# Mutating a minibinder against a NUDIX hydrolase

The surface covered by this binder lay across strands and loops of a NUDIX hydrolase from Actinomycetes, and it mixed aromatic rings, charged side chains and exposed backbone. The target sequence may represent one domain of the protein.

Target: MWKNLGERTVYSNPWLRVNLADVELPDGRHLDHYLIRQRPVALATAVNARGEVLLLWRHRFITDSWGWEIAAGVVEDGESLEAAAAREMLEETGWRPAGALRHLLTVEPSNGLSDARHHVYWSEGAEYMGHPEDDFESSRREWVPLKDVPELVAAGQVRAANTAAALMLLHVMHH

Starting binder, a helical design of 69 residues: GELTKDEAIEKMAEAAREVYEAKGYSPEKIEENLKDFREENKKQLPDDEAANETLKSIKKTAEEFLKEQ

All structures and effects on binding described here were computed, so they are plausible estimates rather than measurements.

At the start, the binder's first helix met target M129 and G130. Its second helix lay across target W95 and Y128, also reaching N48, R50, H131, R141 and W143, and its third faced target R96 and E127. Each trial mutated the incumbent, meaning the best design so far, and was compared with it.

## Trial 1: Y20D/Y25N/I58Y

Binder Y20, in the first helix, had packed against target M129 and G130 and hydrogen-bonded to the M129 backbone. Loop residue Y25 had grazed target H131 and E133, and third-helix I58 had brushed target R96, E127 and Y128. The predicted effect of Y20D/Y25N/I58Y was unfavorable for binding. The variant could not be placed reliably on the target, and this trial alone could not separate the three mutations.

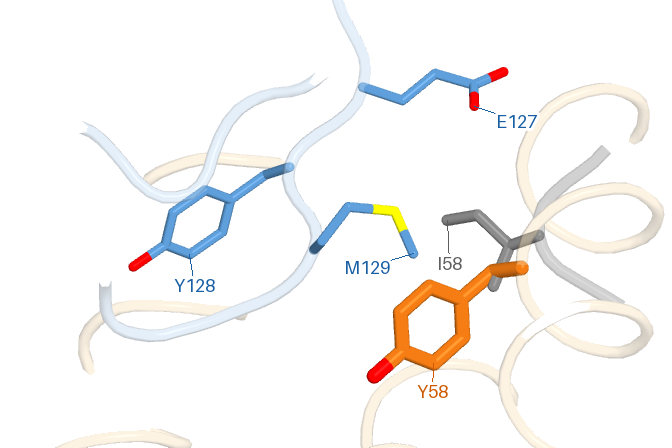
Binder I58Y, with the old side chain in gray, the new one in orange and target E127, Y128 and M129 in blue. These views use one predicted model apiece and draw its polar contacts as dashes; the discussion ignores those that don't recur across predictions.

## Trial 2: Q44F

Binder Q44, in the second helix, had hydrogen-bonded to target N48 and R50 and rested against target W95 and W143. Q44F likely made a looser binder than the incumbent, according to the prediction. No dependable binding arrangement emerged. Phenylalanine cannot form glutamine's side-chain hydrogen bonds, and its ring may have been too bulky here.

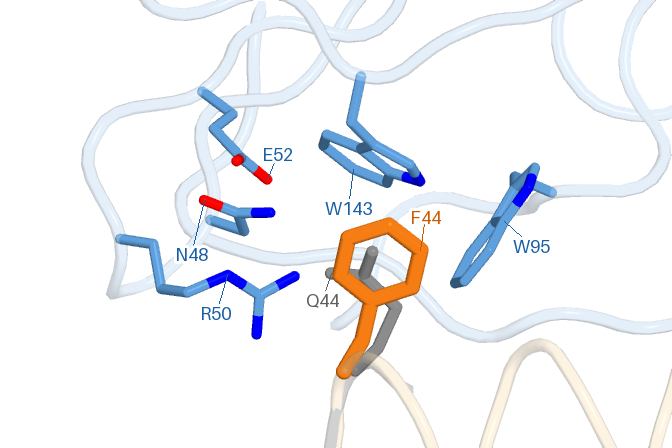
Binder Q44F, overlaid on the earlier design's pose, with target N48, R50, E52, W95 and W143.

## Trial 3: S57H

Binder S57, in the third helix, had hydrogen-bonded to target R96 and E127. The binder bearing S57H was predicted to underperform the incumbent. Its position on the target was uncertain. A small hydroxyl may fit beside these charged residues more easily than an imidazole ring.

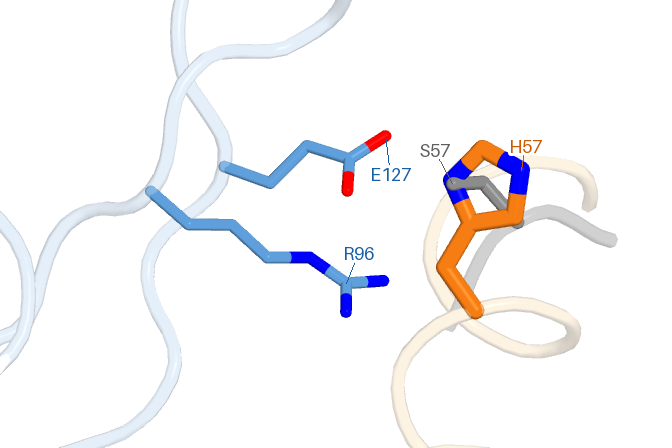
Binder S57H beside target R96 and E127.

## Trial 4: Y20D

Y20D was tried alone, removing the binder ring that lay against target M129 and G130. Its predicted effect was neutral for binding, and the starting design stayed the incumbent.

The aspartate made no lasting target contact, and binder N33, K43 and T61 also lost interactions. In possible compensation, binder D36 gained a hydrogen bond to target Y128 and a salt bridge to target R141, while binder I58 reached target M129. Y20D by itself therefore seemed insufficient to explain trial 1.

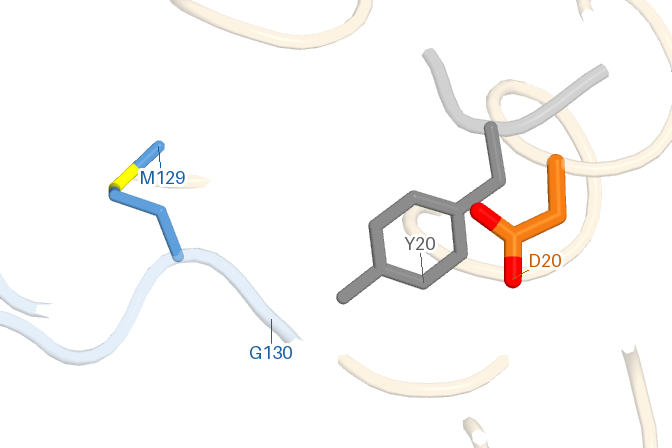
Binder Y20D beside target M129 and G130.

## Trial 5: E40D/T54N/S57V

Binder E40, in the second helix, had lain against target W95 and Y128 and formed a salt bridge with target R141. In the third helix, T54 had touched target E127, and S57 had bonded to target R96 and E127. E40D/T54N/S57V was expected to loosen binding relative to the incumbent. No convincing complex resulted. Aspartate's shorter reach or the missing serine hydroxyl could have contributed, but neither was isolated.

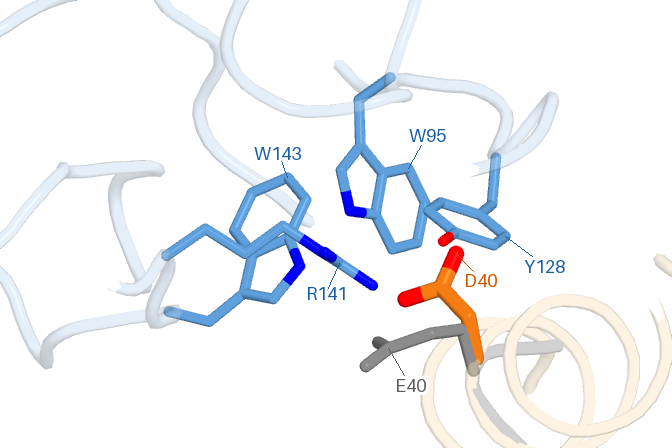
Binder E40D, overlaid on the earlier design's pose, with target W95, Y128, R141 and W143.

## Trial 6: N41Y

Binder N41, in the second helix, had only skimmed target Y128. The binder bearing N41Y outperformed the incumbent in the prediction, and the mutation was carried forward.

The tyrosine packed against target Y128 and hydrogen-bonded to its backbone. Binder I58 and T61 gained contacts with target E127, although D36 and K43 lost contacts elsewhere. The longer side chain probably spanned a gap, offering the target strand both a packing surface and a polar tip.

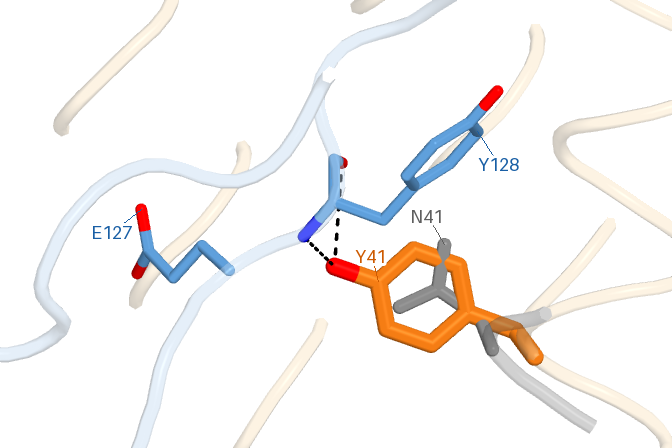
Binder N41Y beside target E127 and Y128.

## Trial 7: Y20F

Y20F kept the ring but removed the hydroxyl of binder Y20, which had bonded to the backbone of target M129. The computed effect was unfavorable for binding, and the variant had no reliable placement. Losing that bond is an incomplete explanation, since Y20D had lost it with no clear cost, albeit before N41Y. Perhaps a ring that covers polar backbone without bonding to it is less suitable than no ring.

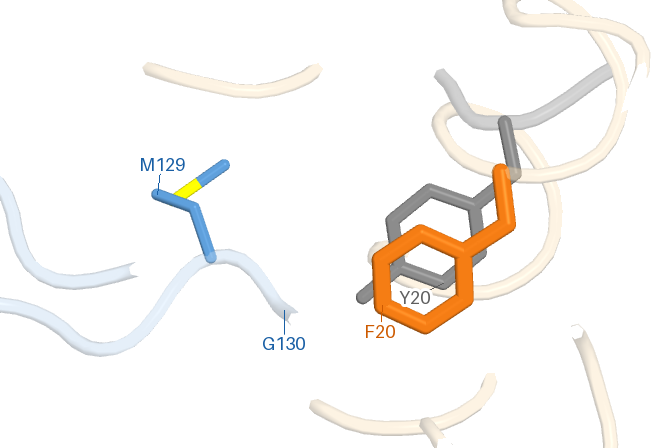
Binder Y20F beside target M129 and G130.

## Trial 8: A16V

Binder A16, in the first helix, had made no consistent target contact. A16V likely made a tighter binder, as modelled, and the variant became the incumbent.

Valine only grazed target M129. Binder D36 gained contacts with target Y128 and a salt bridge to target R141, while binder E40 lost its own bridge and Y20 its packing against target M129. The added bulk may have adjusted how the helices sat, but the direct contact explained little.

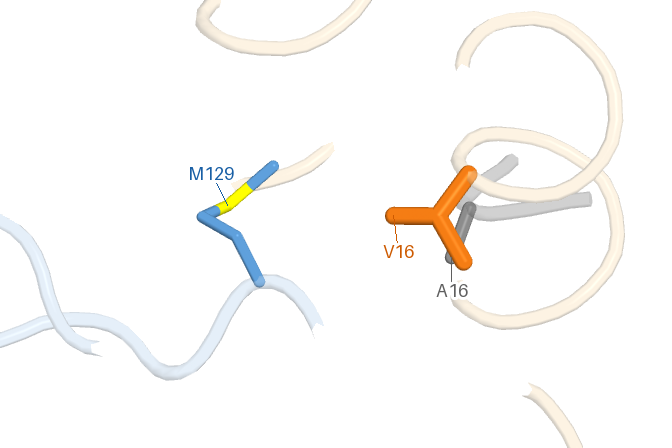
Binder A16V beside target M129.

## Trial 9: D36S/T61I/F65L

Binder D36, in the second helix, had engaged target Y128 and R141. In the third helix, T61 had hydrogen-bonded to target R96 and E127 and touched M129, while F65 had rested on target L90 and M129. The binder bearing D36S/T61I/F65L was predicted to outperform the incumbent by a wide margin, and all three mutations were kept.

Binder S36 retained a hydrogen bond to target Y128 and touched target H131. I61 packed against target R96, E127 and M129, and L65 against target L90. Binder V16 settled onto target M129 and Y41 gained a bond to target E127, while binder Q44 lost contacts. Isoleucine may have suited the methionine and the nonpolar stems of the charged residues, but no single mutation could be credited.

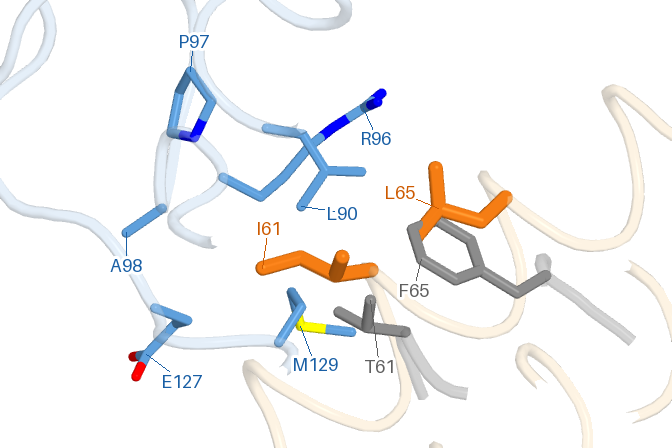
Binder T61I and F65L with target L90, R96, P97, A98, E127 and M129.

## Trial 10: I58R

Binder I58 had packed against target E127 from the third helix. The predicted effect of I58R was strongly unfavorable for binding. Arginine kept that contact and bonded to the backbone of target Y128. Despite further gains elsewhere, binder V16 and F37 lost their packing against target M129, and Y41 lost its bond to target E127. Accommodating the long, charged side chain may have disturbed more valuable contacts than it added.

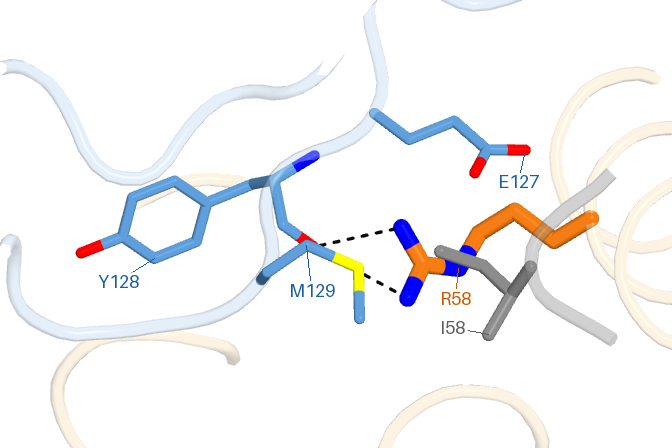
Binder I58R beside target E127, Y128 and M129.

## Trial 11: S36F

Binder S36 had hydrogen-bonded to target Y128 and touched target H131. S36F was expected to make a much looser binder than the incumbent. Phenylalanine still met the histidine but lost the hydrogen bond, suggesting that extra bulk could not replace a polar partner for target Y128.

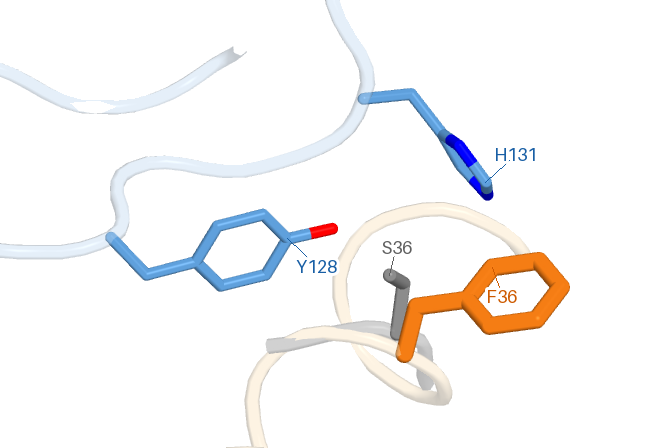
Binder S36F beside target Y128 and H131.

## Trial 12: F37Y

Binder F37, in the second helix, had nestled against target Y128 and M129. The binder bearing F37Y greatly underperformed the incumbent in the prediction.

Tyrosine kept that packing, reached target G130 and bonded to the backbone of target Y128. Binder Y20 and Y25 now met target P132, but S36 lost its contacts and K23 lost a salt bridge to target E133. Satisfying the added hydroxyl may have shifted the binder along the loop at their expense.

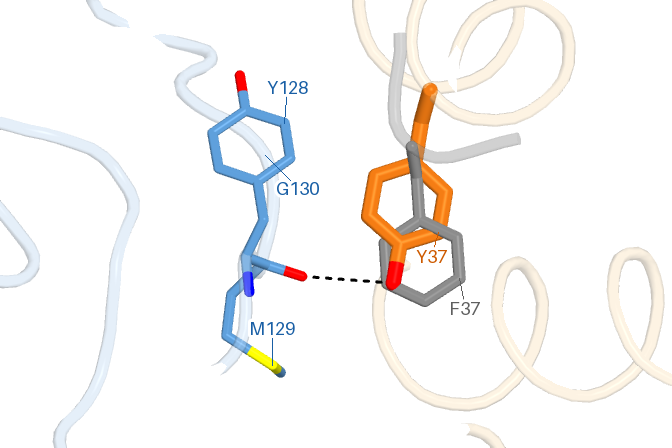
Binder F37Y beside target Y128, M129 and G130.

## Trial 13: S36I

S36I put a branched, nonpolar side chain in place of the binder serine that contacted target Y128 and H131. The modelled effect was unfavorable for binding. Isoleucine merely brushed target Y128, and binder V16, N33 and E40 lost packing contacts. Like S36F, this suggested a preference for a small hydrogen-bonding residue.

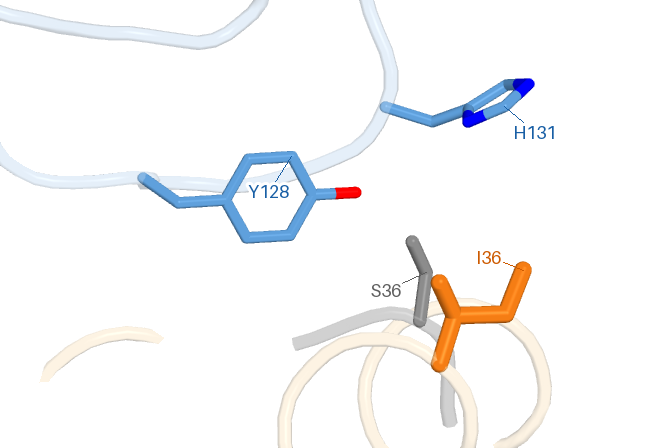
Binder S36I beside target Y128 and H131.

## Trial 14: N33E

Binder N33, in the second helix, had lain against target H131 and bonded to its backbone. N33E likely loosened binding relative to the incumbent, as computed. Glutamate kept these interactions and added a bond to the histidine side chain, while binder S36 lost its packing there. The contacts did not clearly explain the result.

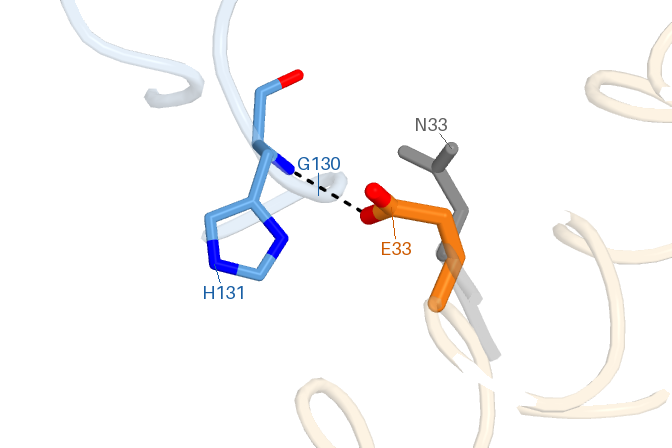
Binder N33E beside target G130 and H131.

## Trial 15: Y41E

Binder Y41 had packed against target Y128 and bonded to its backbone and to target E127. The binder bearing Y41E was predicted to fall far short of the incumbent. No trustworthy docking emerged. Glutamate removed the ring and probably brought a repelling negative charge near target E127.

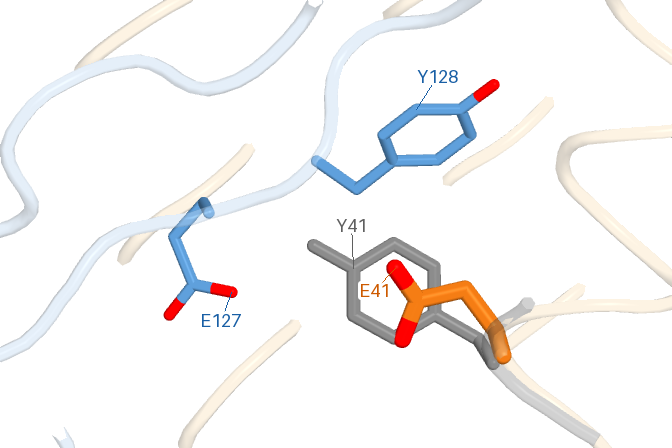
Binder Y41E, overlaid on the earlier design's pose, with target E127 and Y128.

## Trial 16: E40L

Binder E40 had rested against target W95 and Y128. The predicted effect of E40L was strongly unfavorable for binding. Leucine touched the same rings, but the changes seen with F37Y recurred: binder Y20 and Y25 reached target P132, while K23 and S36 lost contacts. The cost may have come from this wider rearrangement.

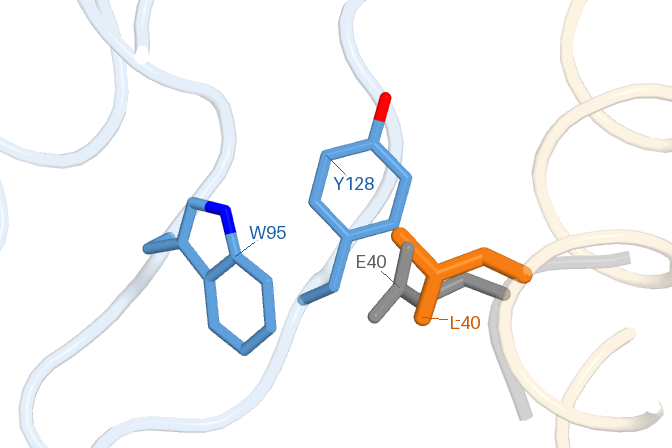
Binder E40L beside target W95 and Y128.

## The resulting design

The best design came from trial 9 and carried A16V/D36S/N41Y/T61I/F65L. It was predicted to bind far better than the start, with a confidently modelled interface.

Final binder: GELTKDEAIEKMAEAVREVYEAKGYSPEKIEENLKSFREEYKKQLPDDEAANETLKSIKKIAEELLKEQ

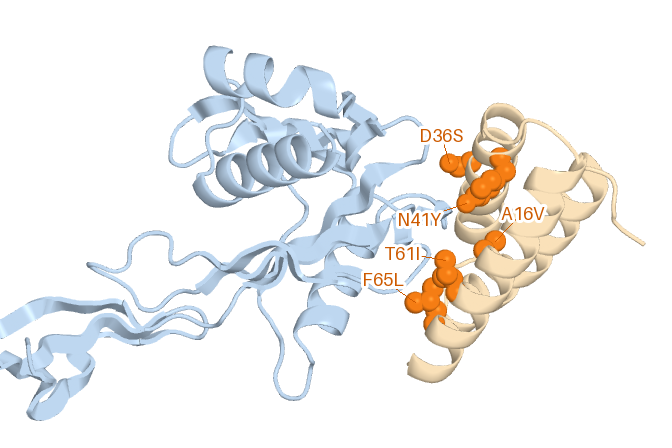
The whole final complex, with the target in pale blue, the binder in pale orange and the side chains that differ from the start as orange spheres.

## What this target wants from a binder

The predictions favored a binder centered on the target's strand and loop from E127 to H131. On the binder's second helix, they favored tyrosine at 41 for packing and hydrogen bonding, phenylalanine at 37, a small polar residue at 36, asparagine at 33 and glutamate at 40.

On the first helix, the favored design set V16 and Y20 against target M129, though aspartate at 20 was tolerated early on, and paired K23 with target E133. On the third, it placed small, polar S57 and nonpolar I58 against target E127, and paired E68 with target R96. Aliphatic I61 and L65 covered target M129 and L90, but were tested only together with D36S.

The predictions disfavored large nonpolar residues at binder position 36, leucine at 40, glutamate at 33 or 41, arginine at 58, histidine at 57, tyrosine at 37 and phenylalanine at 20 or 44. An added hydrogen bond was no guarantee of improvement, since I58R, F37Y and N33E each gained one while neighboring contacts were lost.